The binder covered a surface made mostly of loops on a bacterial ChrR-like cupin domain protein. It included the C-terminal tail of the target chain, neighbouring loops with exposed aromatic side chains, and two lysines. The binder was an antibody Fv. All the structures and effects described here came from a structure prediction model, not from measurement, and real binding may differ.

Target sequence: MKEGWFVGDFEPTAYRTPAAEVCFKHHAKGEAWATHYHAMATEINLVVRGTMRANGQEFREGDIFVVDPGEVIAPEFLSDCELVVVKVPSLPGDKYPA

Starting binder: VH: QVQLVESGPGLVQPSQSLSITCTVSGFELAKAIIHWVRQSPGKGLEWLGVIYVGNYIEYNAAFISRLSITKDNSKSQVFFKMNSLQPNDTAVYYCDRVGLTPVRDVYWGQGTLVTVSA VL: DVLMTQSPLSLPVSLGDQASISCRSSQTVLDDDGVNWVEWYLQKPGQSPKLLIYKASKRTYGVPDRFSGSGSGTDFTLKISRVEAEDLGVYYCFQNLHLPWTFGGGTKLEIK

The predicted pose of the binder on its target:
């Protein structure tokens, strides 16, 4: 598993494929992360637990939001959060500073 | 091709406001990220803020109370306004453009010197 | 704010030498995906800064392979394998993980 990523076109992985990347992420309340974008991949986020805000919109347990290629994301974690993140296709390194 | 040109007042009196226009060409402003950075002898390079695609804005917290960034996509212009200038705000002010490409691509304008009289 | 400390402040070289510039951050700039959010810029006399390296080790367009970046977490190095006259100027490291994003104080690469 690479930084919580368990499916994708990389090693080590639970299942190697170029079609998608999948990870499970834990983020602490108030954790700040770099504002970034993906040049090629679509990112799909499922909030498994907690409440977060992204680009001014609030998301909570069970919510799904999509980040298109070139769309800048600035996440804010309003509680401890657990997310499943899917990126299509799997392009390791497709994360850039805004 | 890609160009950014900062146009500012040159000289500003203490406690007055600074307005700088960044005029861009060679790319669509609506699909670009524009940062503002200044460079001074005393503080070096300082990141001031950014306006993203879709007009979402982040400011350096040290400047947020007196800084406003806006843009007009149809005119290809980004506007920087900073209030309550003091002599230690004397600097070269830059706008720079981040392209949304799979290789990080950053273009800086030539900068404009702003002097705040003592 | 994250402090970026560069060393040395001045680096005199002969053309053809290897040069090495260090940058240390006061907090880790390694994110949850294992990405190090460090950039290196070169400012030549009379010019605005130009990007050389992003994500600690990736060269942007047009940057020759004699430039290499390395490091992780808090300690980063820019190396120039054979210094050319065009490489002279002031080098800045920069972190873009923690707001406000911050630059180092600069390292002047100059002829002995």
């Amino acid at each position: 598993m690479k930084e919580g990523w368990f499916v994708g076109d990389f090693e080590p992985t639970a299942y190697r494929t170029p079609a998608a990347e999948v990870c499970f992420k834990h983020h602490a309340k108030g954790e700040a992360w770099a504002t970034h974008y993906h040049a090629m991949a679509t990112e799909i986020n499922l909030v498994v637990r907690g409440t977060m805000r992204a680009n001014g919109q609030e998301f909570r347990e069970g919510d799904i939001f999509v980040v298109d290629p070139g769309e800048v994301i600035a996440p804010e974690f309003l509680s401890d959060c657990e997310l499943v993140v899917v990126k299509v296709p799997s392009l390791p390194g497709d994360k850039y500073p805004a | 091709q890609v160009q950014l040109v900062e146009s500012g007042p040159g000289l500003v009196q203490p406690s007055q406001s600074l307005s700088i226009t960044c005029t861009v060409s060679g790319f669509e402003l609506a699909k670009a990220i524009i940062h503002w950075v200044r460079q001074s002898p005393g503080k070096g390079l300082e990141w001031l803020g950014v306006i993203y695609v879709g007009n979402y804005i982040e400011y350096n917290a040290a400047f947020i109370s007196r800084l406003s960034i806006t843009k007009d996509n149809s005119k290809s212009q980004v506007f920087f306004k900073m209030n309550s200038l003091q002599p230690n705000d004397t600097a070269v002010y830059y706008c720079d453009r981040v392209g949304l490409t799979p290789v990080r691509d950053v273009y800086w304008g030539q900068g404009t010197l702003v002097t705040v009289s003592a | 704010d994250v402090l970026m400390t560069q060393s040395p402040l001045s680096l005199p070289v002969s053309l053809g030498d290897q040069a090495s510039i260090s940058c240390r951050s006061s907090q880790t700039v390694l994110d949850d995906d294992g990405v190090n959010w460090v950039e290196w810029y070169l400012q030549k006399p009379g010019q605005s800064p130009k990007l050389l390296i992003y994500k600690a080790s990736k060269r942007t367009y047009g940057v020759p392979d004699r430039f290499s970046g390395s490091g992780s977490g808090t300690d980063f190095t820019l190396k120039i394998s054979r210094v050319e006259a065009e490489d002279l100027g002031v080098y800045y490291c920069f972190q873009n993980l923690h707001l406000p994003w911050t630059f180092g104080g600069g390292t002047k690469l100059e002829i002995k």

H: marks heavy-chain residues, L: marks light-chain residues, and those without a prefix belong to the target. Numbering runs sequentially along each chain and follows no antibody scheme. Each design was built on the current lead, the best so far, and compared with it. The starting binder was the first lead.

The first design combined H:I33K and L:N96I. H:I33, in CDR-H1, lay against V72 and A98, while L:N96, in CDR-L3, only grazed A34 and P97. If these edits were introduced, the model predicted, binding would weaken sharply. No reliable complex emerged. A lysine pushed between nonpolar groups may have paid heavily for shedding water, though L:N96I could also have contributed.

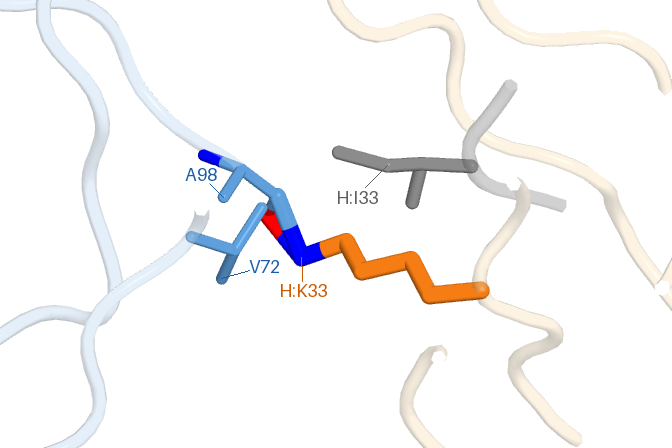
H:I33K beside V72 and A98, with the old side chain in gray, the new one in orange and target residues in blue. Dashes in these pictures mark polar contacts in a single prediction; the text follows the consensus of the predictions, so the two can differ.

H:L100F and H:P102I both altered CDR-H3. The leucine rested on Y37 and G70, and the proline touched A39 and Y96, with a backbone hydrogen bond to the latter. The substitutions plainly reduced predicted affinity. The phenylalanine also reached V72, and the isoleucine kept the hydrogen bond but traded packing on Y96 for M40. The added bulk, or the loss of proline's rigidity, may have disturbed the loop's fit.

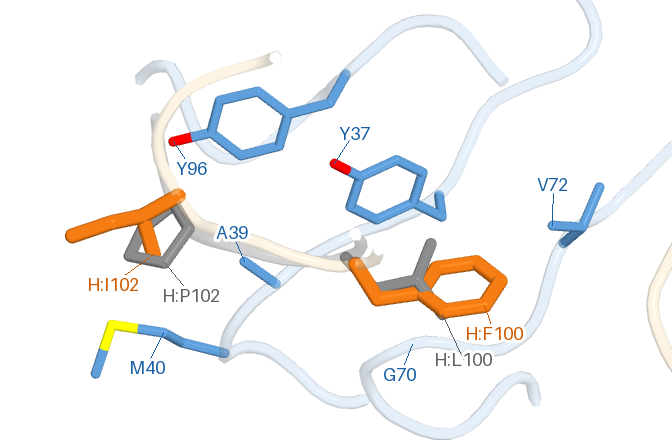
H:L100F and H:P102I with Y37, A39, M40, G70, V72 and Y96.

L:D32I was paired with L:N96D. L:D32, in CDR-L1, formed salt bridges with K25 and K95, hydrogen-bonded to K25 through its backbone and touched W33; L:N96 lay at the margin of A34 and P97. The computed call was no difference. The isoleucine settled on H27 and W33, and the new aspartate met P97. Nonpolar packing perhaps offset the lost salt bridges, which are often worth little when exposed to water.

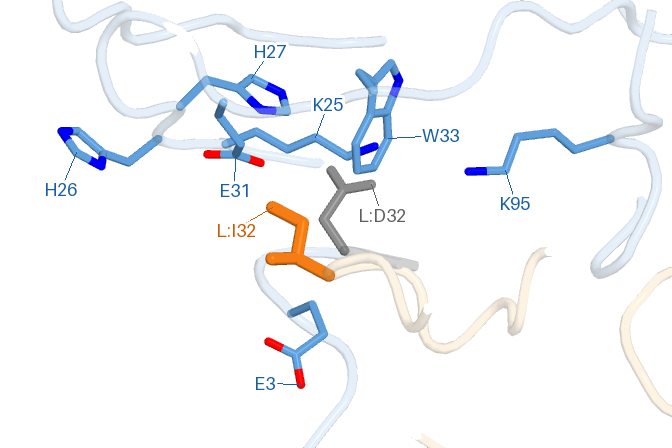
L:D32I among target residues including K25, H27, W33 and K95.

L:D31V, L:D32T and L:W101H replaced two CDR-L1 aspartates, both paired with K95 and the second also with K25, and a CDR-L3 tryptophan lying on T35. The variant's modelled grip was no tighter or looser than before. The valine scarcely reached K95, the threonine found no lasting partner, and the histidine met A98. The whole binder shifted, and new heavy-chain packing on Y37 and A98 may have compensated.

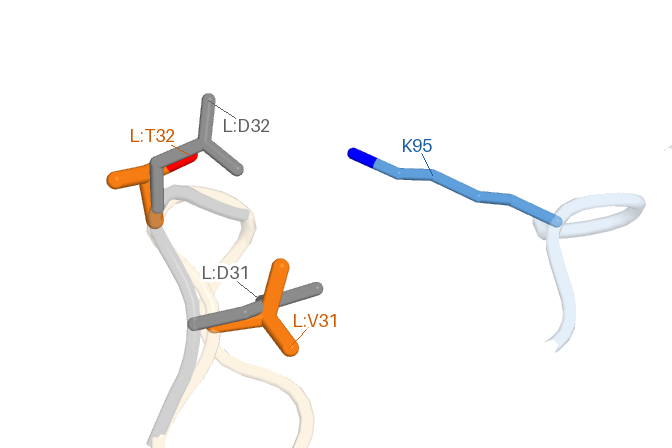
L:D32T and L:D31V near K95, with the old binder laid onto the new pose.

Another design carried H:V98F, L:L30T and L:K55R. H:V98 in CDR-H3 touched A98, and L:L30 had no regular partner. L:K55 in CDR-L2 lay on Y96 and hydrogen-bonded to the backbone of G93 and K95. For this mutant, predicted target binding was greatly diminished. The model could not place the binder with confidence. Larger side chains might have crowded the target's tail, but no single edit could be blamed.

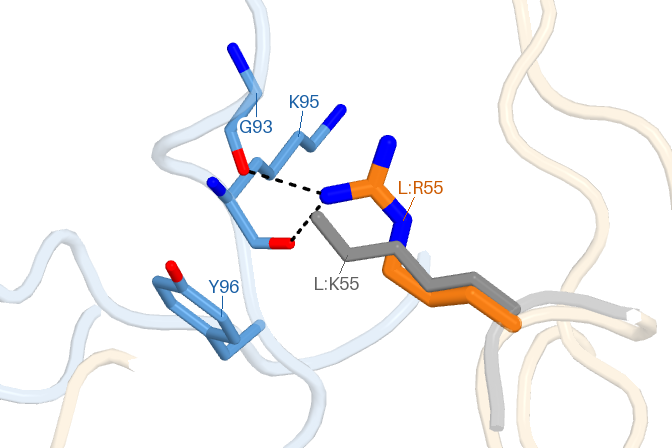
L:K55R beside G93, K95 and Y96.

L:D32G and L:V35I were both in CDR-L1. The aspartate engaged K25, W33 and K95, whereas the valine made no consistent contact. With these edits introduced, binding was expected to improve greatly. The glycine kept only the backbone bond to K25, the isoleucine reached K95, and L:D33 moved its packing from W5 to W33. Shielding the lysine's hydrocarbon stem and thinning a crowded run of negative charges could both have helped. This design became the current lead.

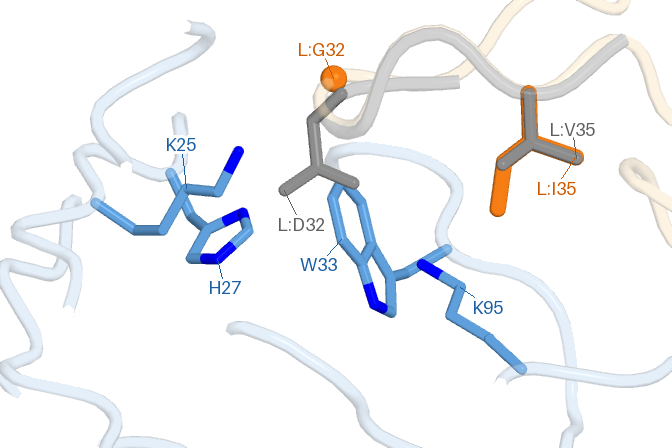
L:D32G and L:V35I with K25, H27, W33 and K95.

H:R104L came with L:D31S. The CDR-H3 arginine rested on P97 and hydrogen-bonded to its backbone, and the aspartate touched W33 and paired with K95. The substitutions cut predicted affinity severely. Leucine packed against Y37 and P97, and serine stayed on W33, but both polar links vanished, as did the bonds from L:G32 to K25 and L:D33 to W5. Packing apparently could not replace polar anchors lost from both chains at once.

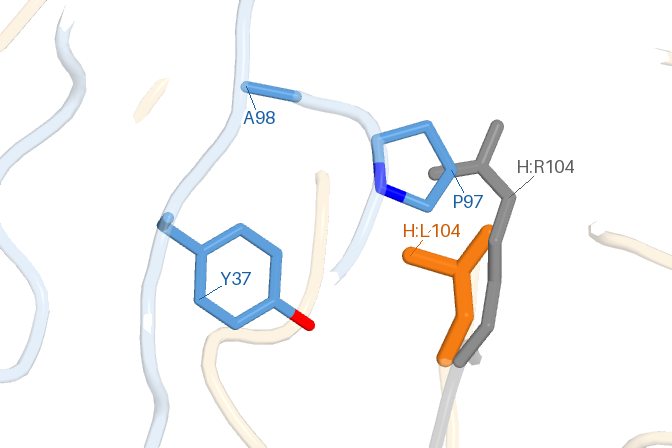
H:R104L near Y37, P97 and A98.

H:V53N and H:T101G changed a CDR-H2 valine with no stable contact and a CDR-H3 threonine whose backbone bonded to Y37. The model's call was plainly better. The asparagine gained a hydrogen bond to the backbone of G70, and the glycine preserved the bond to Y37, which needed no side chain. The added bond was a plausible cause, although the edits were not separated. Both were carried into the current lead.

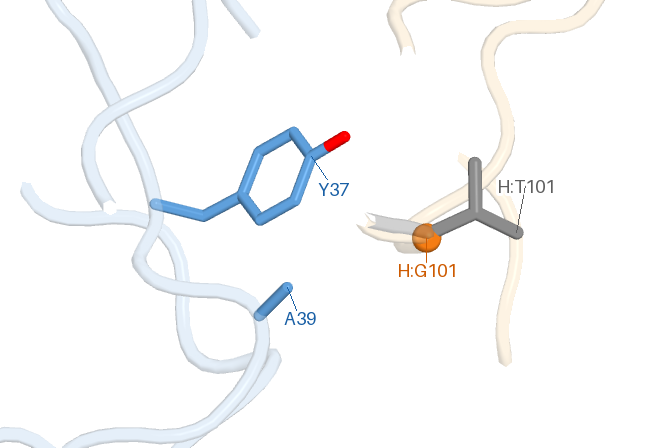
H:T101G beside Y37 and A39.

L:I35Y and L:W37V altered the part of CDR-L1 facing the tail. The isoleucine touched K95, and the tryptophan spanned A34, K95, Y96 and P97. This variant's predicted grip was far looser than before. The tyrosine stayed on K95 and bonded to the backbone of G93, but the valine reached only P97. The likeliest cost was the loss of a broad ring that joined the tail to the neighbouring loop.

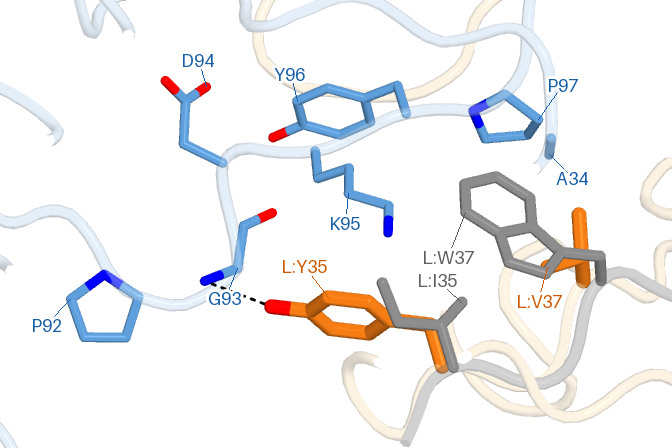
L:W37V and L:I35Y with A34 and the stretch from P92 to P97.

H:L100F returned, now with L:D31F. The leucine had lain on Y37 and G70, and the aspartate had contacted W33 and K95. The mutant's computed binding was drastically diminished, and no trustworthy arrangement of the complex was found. Both designs containing H:L100F had lost ground, suggesting that the ring fitted poorly, but each included another edit.

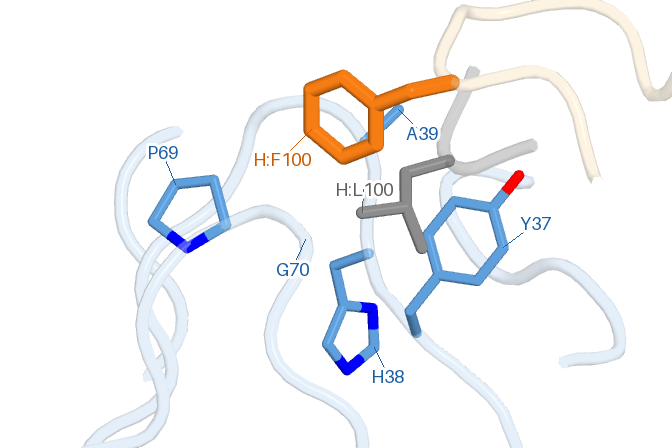
H:L100F near Y37, H38, A39, P69 and G70.

H:N53S and L:L97R replaced the asparagine bonded to G70 and a CDR-L3 leucine covering A32, W33 and A34. If both were made, the model indicated, binding would weaken a great deal. The shorter serine lost the bond, the arginine merely brushed the two alanines, and L:D31 and L:D33 slipped off W33. A charged group probably suited this nonpolar patch poorly, and the missing bond may have added to the loss.

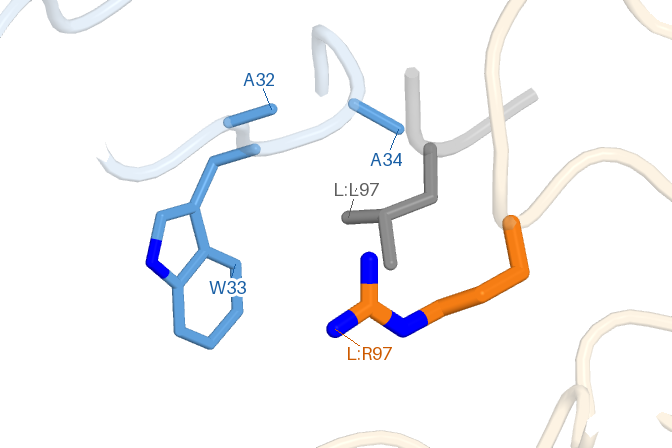
L:L97R facing A32, W33 and A34.

H:G101Y and L:G32N put side chains on two glycines whose backbones bonded to Y37 and K25, respectively. The substitutions were neutral with respect to predicted affinity. Both bonds survived, and the asparagine added hydrogen bonds to E31 and the backbone of H26, along with packing on H27 and W33. These contacts did not explain the flat result, but neither position seemed to require glycine. The lead was unchanged.

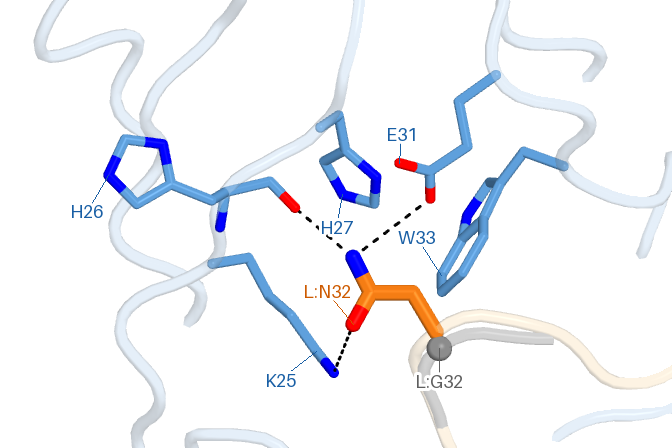
L:G32N with K25, H26, H27, E31 and W33.

H:P102S, L:D31Y and L:D33A were made together. The proline touched A39 and bonded to Y96. Both aspartates contacted W33 and paired with K95, and L:D33 also held K25 and W5. The predicted call was much worse. Serine kept only the backbone bond, tyrosine stayed on W33 and bonded to E31, and alanine made a backbone bond to E3. CDR-L1 now had no acid left for the two lysines, a likely penalty, though losing the proline may also have mattered.

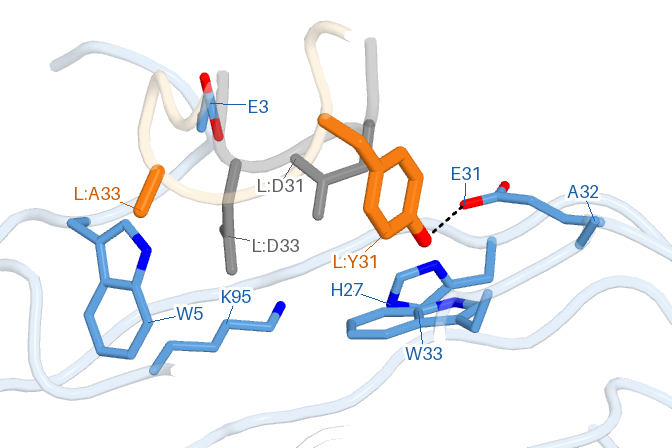
L:D33A and L:D31Y among target residues including E3, W5, E31, W33 and K95.

H:H35F and L:E39L exchanged polar residues for nonpolar ones. The CDR-H1 histidine hydrogen-bonded to the backbone of A98, and the CDR-L1 glutamate just reached P97. The variant's expected grip was much looser than before. Phenylalanine touched A98 but could not donate a hydrogen bond, and leucine found no regular partner. The end of the target chain may have been left with an unsatisfied polar group.

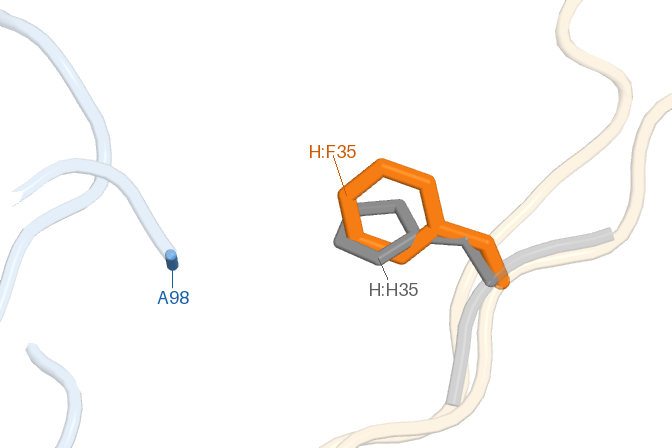
H:H35F beside A98.

H:Y52F, H:N55G and H:E58M all lay in CDR-H2. The tyrosine rested on T35, V72 and A98, the asparagine had no persistent contact, and the glutamate hydrogen-bonded to T35. In this mutant, modelled target binding was clearly enhanced. Phenylalanine covered T35, V72 and A74, methionine packed on T35, and H:Y56 left A74 and bonded to the backbone of G56. A less polar face probably suited this patch, and the glycine, still out of contact, may have eased the turn. All three edits entered the current lead.

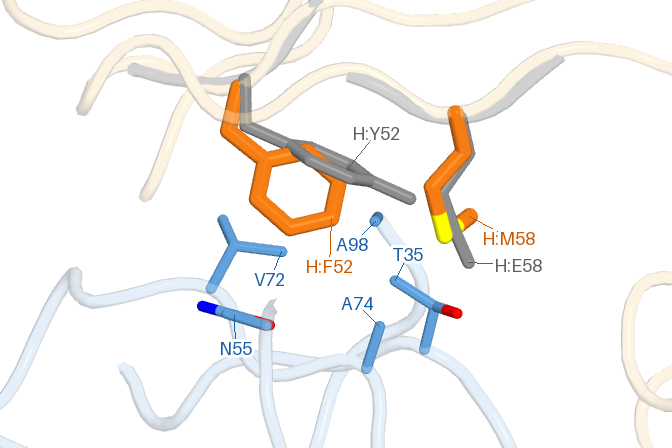
H:Y52F and H:E58M with T35, N55, V72, A74 and A98.

L:D31W and L:W37V replaced the aspartate on W33 and K95 and the tryptophan across A34, K95, Y96 and P97. With this pair introduced, binding was predicted to weaken noticeably. The new tryptophan touched W33, A34, H36 and K95 but formed no salt bridge, and the valine again reached only P97. A ring elsewhere in the loop apparently could not stand in for one lying along the tail.

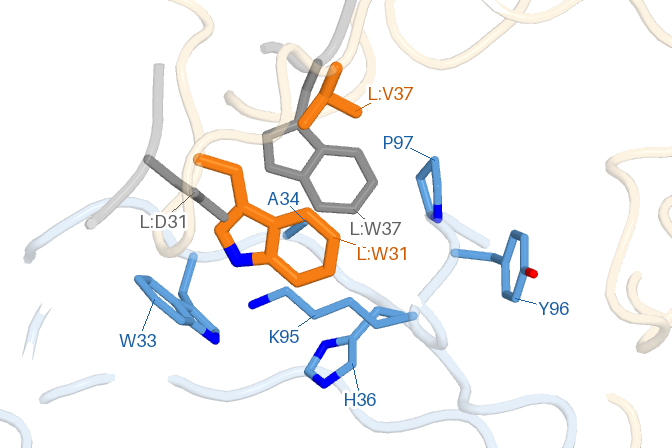
L:D31W and L:W37V with W33, A34, H36, K95, Y96 and P97.

H:Y56F was combined with L:I35M. The tyrosine lay on the target's N55 and G56 and bonded to the G56 backbone, and the isoleucine touched K95. The substitutions left computed affinity about the same. Both new residues kept the packing, while the hydrogen bond disappeared. The tyrosine hydroxyl therefore seemed to contribute little, and the lead stood.

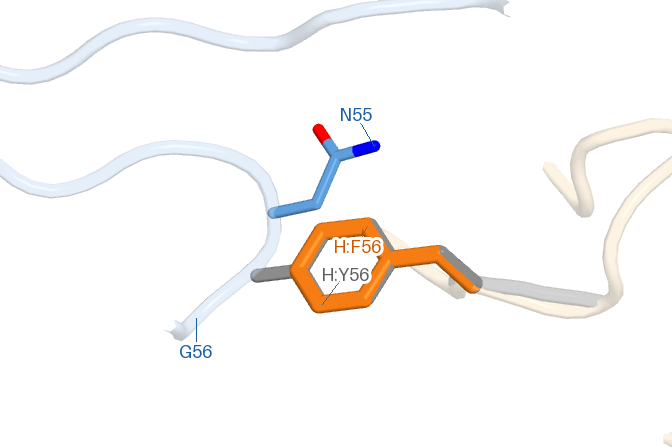
H:Y56F against the target's N55 and G56.

L:I35W and L:N96T changed the isoleucine on K95 and the asparagine skirting A34 and P97. The model's call was no difference. The tryptophan lay on G93 instead of K95, and the threonine remained marginal. Packing on one part of the tail apparently served as well as packing on another, and neither edit was kept.

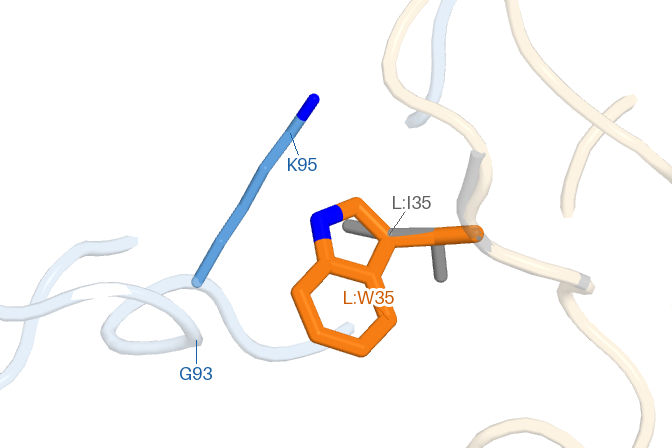
L:I35W near G93 and K95.

The best design overall was thus the lead carrying H:Y52F, H:V53N, H:N55G, H:E58M, H:T101G, L:D32G and L:V35I. It had a confidently modelled interface and was predicted to bind far better than the starting binder.

Final binder: VH: QVQLVESGPGLVQPSQSLSITCTVSGFELAKAIIHWVRQSPGKGLEWLGVIFNGGYIMYNAAFISRLSITKDNSKSQVFFKMNSLQPNDTAVYYCDRVGLGPVRDVYWGQGTLVTVSA VL: DVLMTQSPLSLPVSLGDQASISCRSSQTVLDGDGINWVEWYLQKPGQSPKLLIYKASKRTYGVPDRFSGSGSGTDFTLKISRVEAEDLGVYYCFQNLHLPWTFGGGTKLEIK

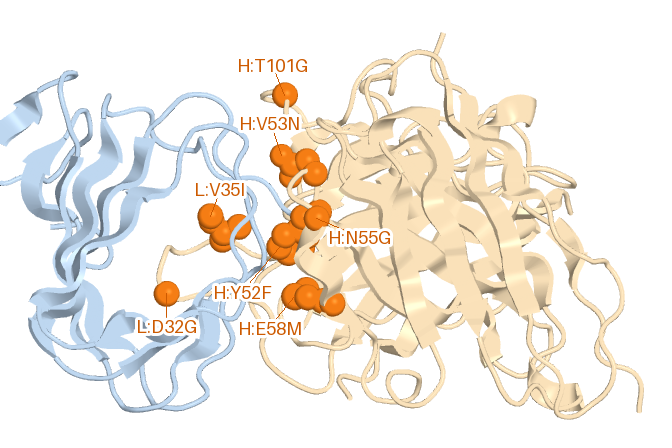
The whole final complex, with the target in pale blue, the binder in pale orange and the side chains that differ from the start as orange spheres.

Because edits always came in groups, the lessons about single positions remained inferences. The predictions favored a binder that held the tail from K95 to A98 with both packing and hydrogen bonds: a broad aromatic at L:W37, and donors to the target backbone at H:H35, H:R104 and L:K55. They favored keeping acids near K25 and K95, at L:D33 and, less certainly, L:D31, while position L:32 needed no charge. On the patch around T35, V72 and A74, they favored nonpolar side chains such as H:I33, H:F52 and H:M58, with H:N53 offering a hydrogen bond to G70 at its edge. Leucine at L:97 suited the stretch from A32 to A34, and H:L100 and H:P102 suited the CDR-H3 segment whose backbone bonded to Y37 and Y96. Positions H:101 and L:35 tolerated varied side chains.

The predictions argued against placing positive charges on the nonpolar patches, shrinking L:W37, enlarging H:L100, stripping all the acids from CDR-L1, or replacing the donors to the tail's end with purely nonpolar side chains.